# Reading an antibody interface on DNA-binding protein 7D

The surface covered by the starting antibody Fv was mainly a β-sheet face and an adjoining loop of DNA-binding protein 7D from Sulfolobus acidocaldarius. It offered aromatic and aliphatic side chains amid charged and polar ones.

Target sequence: MRGSHHHHHHGSVKVKFLLNGEEKEVDTSKIRDVSRQGKNVKFLYNDNGKYGAGNVDEKDAPKELLDMLARAEREKKLN

Starting Fv: VH: DVQLQESGPSLVKPSQTLSLTCSVTGDSVTNEYWSWIRKFPGNRLEYMGYVNFGGRARYNPSLKSRISITRDTSKNQYYLDLNSVTTEDTATYYCANIVKIYWGQGTLVTVSA VL: DIVLTQSPATLSVTPGNSVSLSCRASQSVGKGLHWYQQKSHESPRLLIKYISERVSGIPSRFSGSGSGTDFTLSINSVETEDFGMYFCQQAYQNLPTFGGGTKLEIK

All structures and binding outcomes here were computed, with no affinity measurements behind them. Binder residues are marked HC (heavy chain) or LC (light chain), and unmarked residues belong to the target. Numbering runs sequentially along each chain, not by an antibody scheme. Each design was built on and compared with the incumbent, the best so far.

## 1. HC R56->N

In CDR-H2, HC R56 formed a salt bridge with D33, hydrogen-bonded to the V34 backbone and touched N79. The replacement was predicted to be tolerated. The asparagine gave up those contacts and rested against K76, suggesting that the salt bridge was dispensable. The starting Fv remained the incumbent.

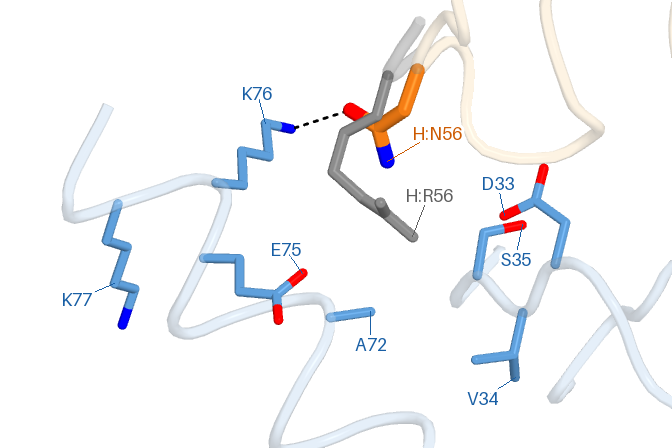
HC R56->N near D33, V34 and K76, with the old side chain gray, the new one orange and target residues blue. The close-ups each come from a single predicted structure, whose polar contacts are dashed; the text follows the consensus of the predictions, so the two can differ.

## 2. HC G55->T

HC G55, also in CDR-H2, had no steady target contact. Predicted affinity was about the same with threonine. A hydrogen bond to K76 appeared while HC R56 lost its bond to V34, perhaps an even trade.

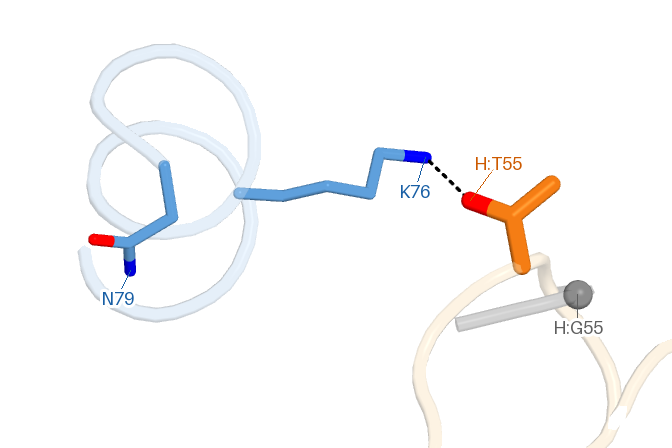
HC G55->T beside K76 and N79.

## 3. HC N52->D

HC N52 lay against D33 in CDR-H2 and hydrogen-bonded to it. Aspartate left predicted binding essentially unchanged. It brought like charges together, and the pose shifted. New hydrogen bonds from HC T30 to K42 may have offset the repulsion.

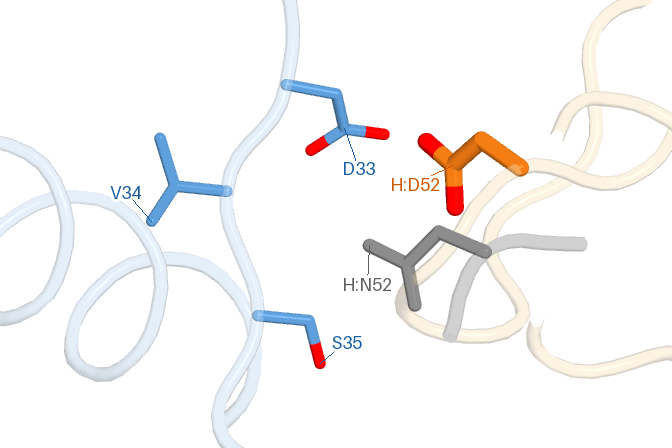
HC N52->D with D33, V34 and S35.

## 4. HC G55->Y, LC N94->L and LC P96->A

HC G55 lacked a steady partner. In CDR-L3, LC N94 touched and hydrogen-bonded to R32, and LC P96 rested on Y51. The combination was predicted to be neutral. In a shifted pose, the tyrosine met S35 and K76, the leucine covered L44 and Y51, and the alanine made no steady contact. Gains and losses apparently balanced.

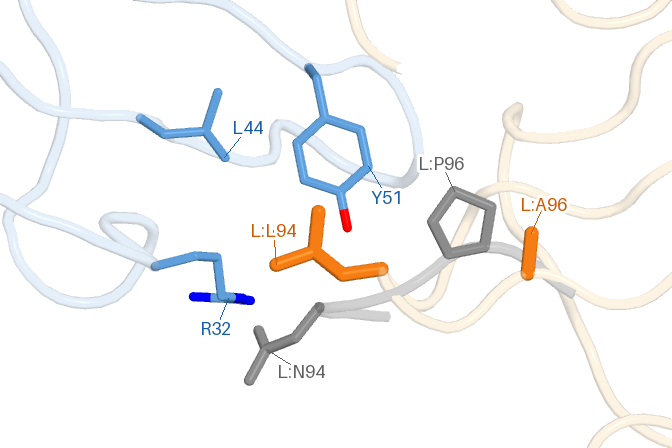
LC N94->L and LC P96->A near R32, L44 and Y51.

## 5. LC K31->Y

LC K31 in CDR-L1 shared a backbone-to-backbone hydrogen bond with N48. Predicted affinity hardly moved. Tyrosine preserved that bond, which needs no particular side chain, and its added packing against N48 and K50 brought no evident benefit.

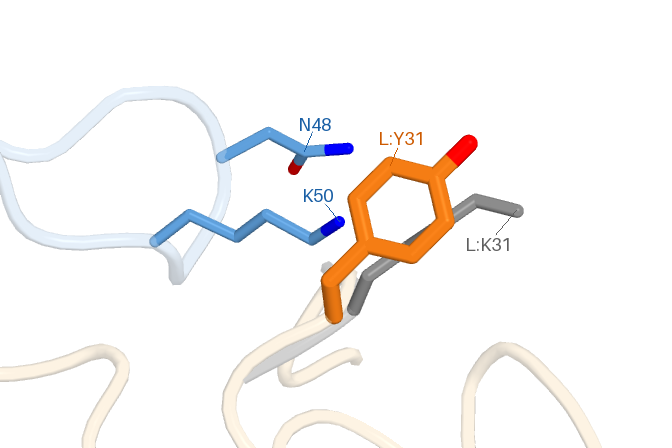
LC K31->Y beside N48 and K50.

## 6. LC Y92->E

LC Y92 in CDR-L3 leaned on N48, and its backbone hydrogen-bonded to R32. Glutamate was predicted to be tolerated. It kept the backbone bond, formed a salt bridge with R32 and bonded to the G49 backbone. These polar gains may only have repaid the lost aromatic packing.

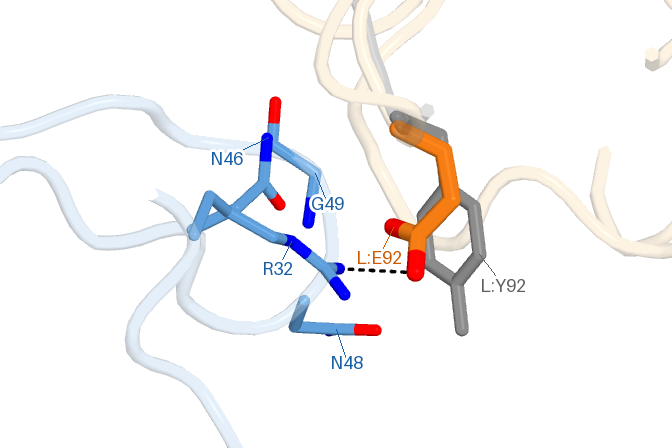
LC Y92->E among R32, N46, N48 and G49.

## 7. HC G55->Y

Here the noncontacting HC G55 became tyrosine on its own. No appreciable change in binding was predicted. The ring only grazed K76, and HC R56 again lost its bond to V34. This position seemed to have room for larger residues but little to gain from them.

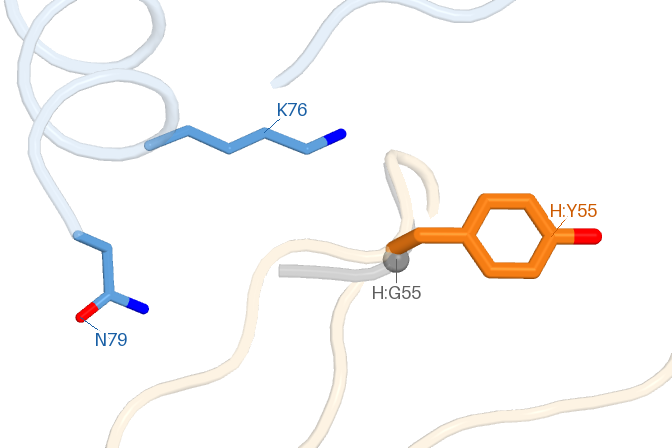
HC G55->Y near K76 and N79.

## 8. HC V99->Q, LC Y92->W and LC N94->D

HC V99 in CDR-H3 sat against G52, LC Y92 engaged R32 and N48, and LC N94 engaged R32. Together the replacements were predicted to diminish binding. No reliable pose emerged, so the responsible change could not be identified, and the set was discarded.

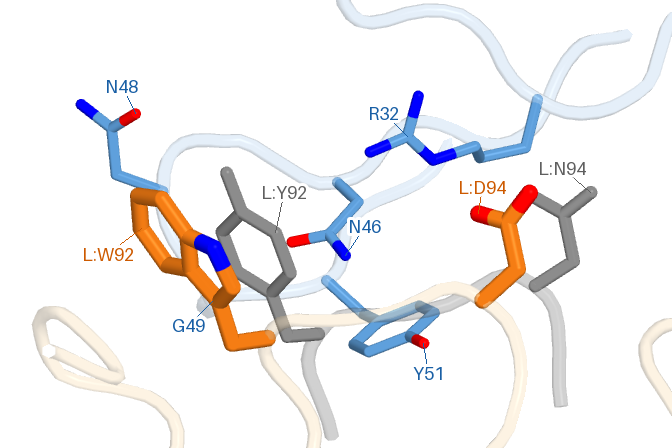
LC Y92->W and LC N94->D with R32, N48 and Y51.

## 9. HC G54->H, HC V99->I and LC G30->D

The backbone of HC G54 in CDR-H2 hydrogen-bonded to S35, HC V99 touched G52, and LC G30 in CDR-L1 brushed N48. Predicted affinity was far lower, and the binding geometry was uncertain. Replacing glycines can strain or crowd a loop, but no change was tested alone.

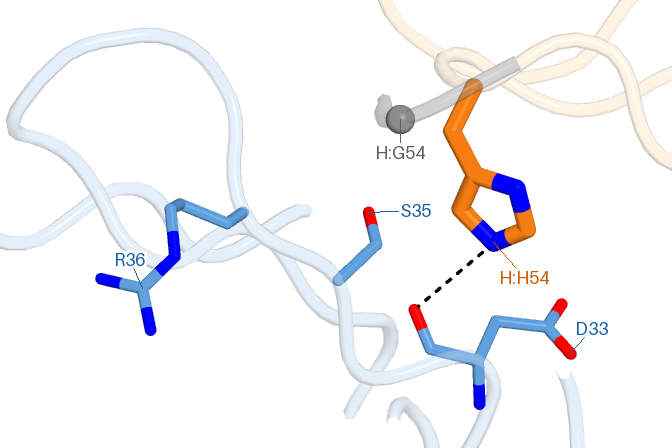
HC G54->H beside D33, S35 and R36.

## 10. LC A91->E

LC A91 in CDR-L3 packed against Y51, with its backbone bonded to N46. Glutamate was predicted to be damaging. The complex could not be modelled with confidence, but one plausible cause was the cost of burying a carboxylate beside an aromatic ring.

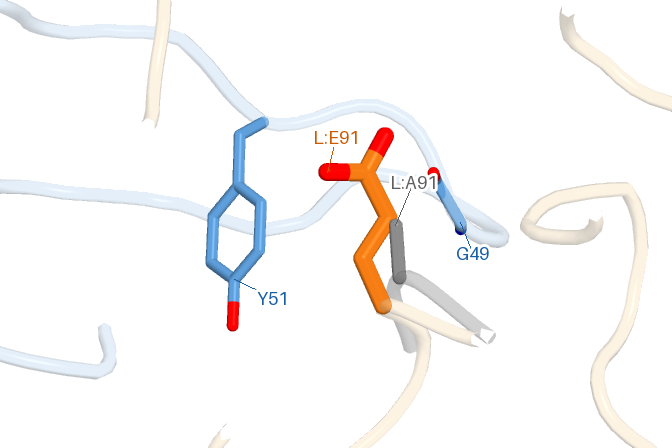
LC A91->E next to G49 and Y51.

## 11. HC Y33->T, HC I98->V and HC V99->S

HC Y33 in CDR-H1 covered D33, F43 and L44 and hydrogen-bonded to the L44 backbone. In CDR-H3, HC I98 touched L44 and HC V99 touched G52. Predicted affinity was lower, with no dependable pose. All three side chains shrank, which may collectively have removed too much packing from the sheet.

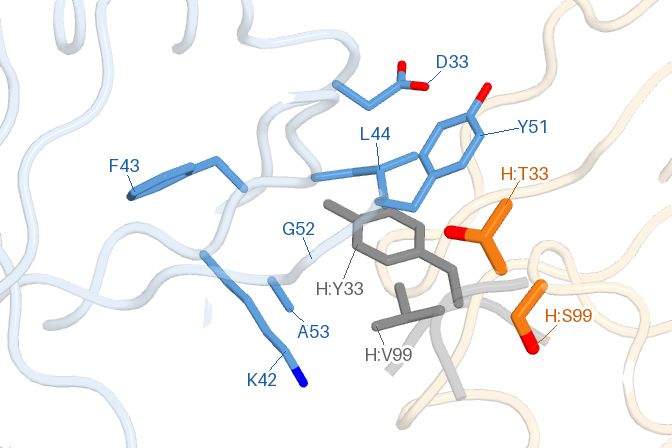
HC Y33->T and HC V99->S near F43, L44 and G52.

## 12. LC A91->N

This design revisited LC A91, the neighbor of N46 and Y51. Asparagine was predicted to be tolerated. Both interactions survived, although nearby hydrogen bonds rearranged. Glutamate's penalty therefore probably reflected its charge or length more than polarity alone. The starting Fv was still the incumbent.

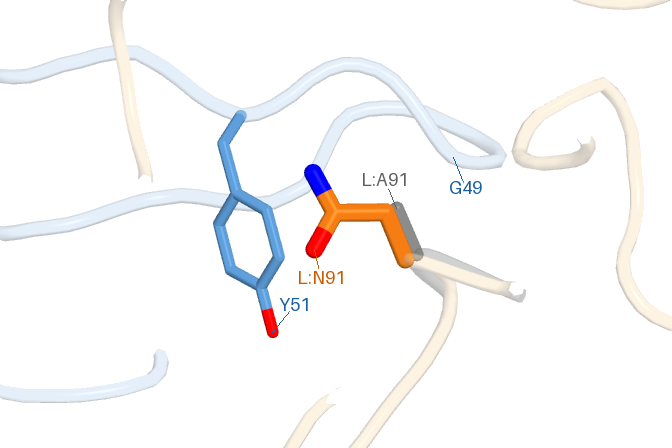
LC A91->N next to G49 and Y51.

## 13. HC I98->F

HC I98 presented a branched aliphatic side chain to L44. Phenylalanine was predicted to boost binding, and this design became the incumbent. The ring reached Y51 and the pose shifted. HC Y33 exchanged its hydrogen bond to L44 for one to D33, and the HC N31 backbone bonded to K42. Aromatic packing plausibly drove the gain, though the repositioning may have contributed.

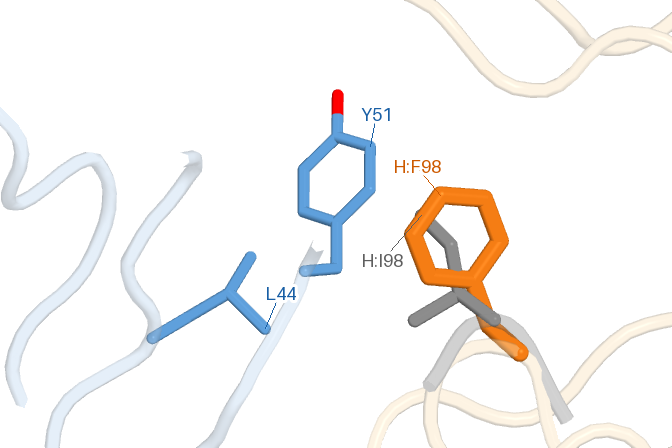
HC I98->F with L44 and Y51.

## 14. HC T30->S, LC G32->P and LC A91->F

The backbone of HC T30 in CDR-H1 bonded to Q37. LC G32 in CDR-L1 skimmed N48 and G49, while LC A91 now only lightly touched G49 and Y51. The trio was predicted to diminish binding severely and yielded no trustworthy pose. Proline might have distorted its loop, or phenylalanine crowded Y51, but the effects could not be separated. The incumbent stood.

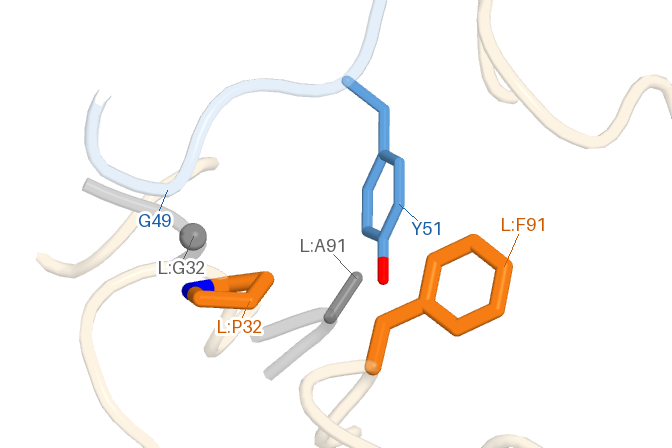
LC G32->P and LC A91->F near G49 and Y51.

## 15. HC Y33->L, HC R58->W and LC A91->L

HC Y33 packed against D33 and L44 and hydrogen-bonded to D33. HC R58 in CDR-H2 had no steady contact, and LC A91 just reached G49 and Y51. The set was predicted to be advantageous and joined HC F98 in the new incumbent.

HC L33 retained the L44 contact, LC L91 settled against Y51, and HC W58 lay on L78 and N79 at the target's C-terminus. HC Y50 also gained contact with L78. Broader nonpolar packing was a likely reason, although no single replacement could be credited.

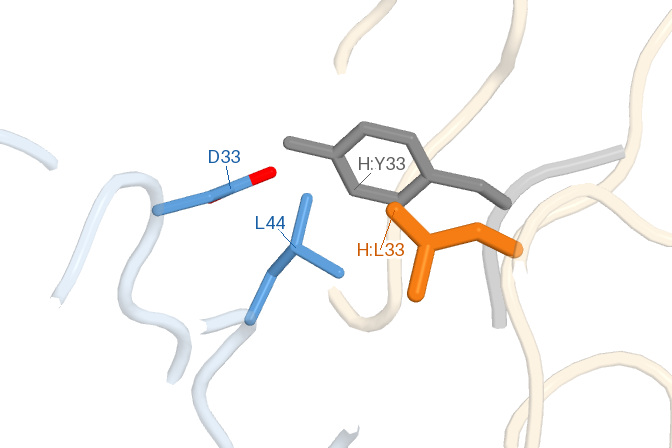
HC Y33->L beside D33 and L44.

## 16. HC K100->M

HC K100 in CDR-H3 made no steady contact with the target. Predicted affinity was higher with methionine, and the replacement was kept. Methionine had no steady target contact either, so contacts did not explain the gain. An effect on loop conformation or net charge was conceivable.

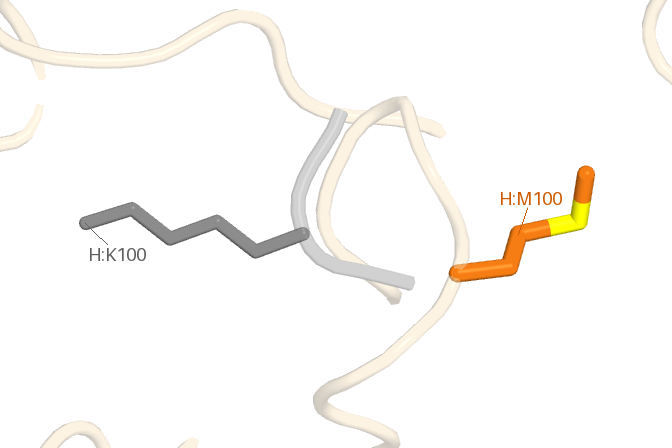
HC K100->M, with the old binder laid onto the new pose and no target residue close enough to draw.

## What the predictions favored on this target

Design 16 was the best overall, with a confidently modelled interface and far higher predicted affinity than the start. It carried HC Y33->L, HC R58->W, HC I98->F, HC K100->M and LC A91->L.

Final Fv: VH: DVQLQESGPSLVKPSQTLSLTCSVTGDSVTNELWSWIRKFPGNRLEYMGYVNFGGRAWYNPSLKSRISITRDTSKNQYYLDLNSVTTEDTATYYCANFVMIYWGQGTLVTVSA VL: DIVLTQSPATLSVTPGNSVSLSCRASQSVGKGLHWYQQKSHESPRLLIKYISERVSGIPSRFSGSGSGTDFTLSINSVETEDFGMYFCQQLYQNLPTFGGGTKLEIK

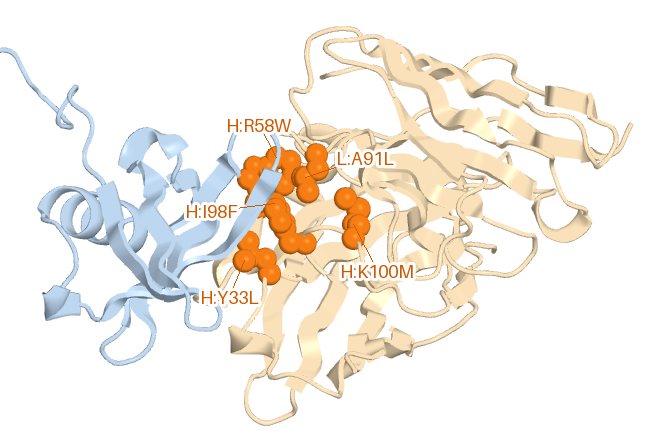
The whole final complex, with the target pale blue, the binder pale orange and side chains that differ from the start as orange spheres.

The predictions favored nonpolar coverage of L44 and Y51, with an aromatic ring at HC 98 and, as part of a combination, leucines at HC 33 and LC 91. HC F53 covered K42, F43 and A53, while aromatics at HC 50 and HC 58 met L78. Away from direct contact, methionine was preferred to lysine at HC 100.

Polar contacts framed this core. HC N52 bonded to D33 and S35, and LC E53 paired with K50. Backbone hydrogen bonds linked HC T30 to Q37 and K42, HC G54 to S35, LC K31 to N48, and LC Y92 to N46 and Y51.

Extra contacts from HC 55, LC 31 or LC 92 brought no predicted gain. The predictions argued against glutamate at LC 91 and against shrinking HC 33, HC 98 and HC 99 together. More tentatively, they favored leaving HC G54, LC G30 and LC G32 alone, since each was replaced only within a combination that fared much worse.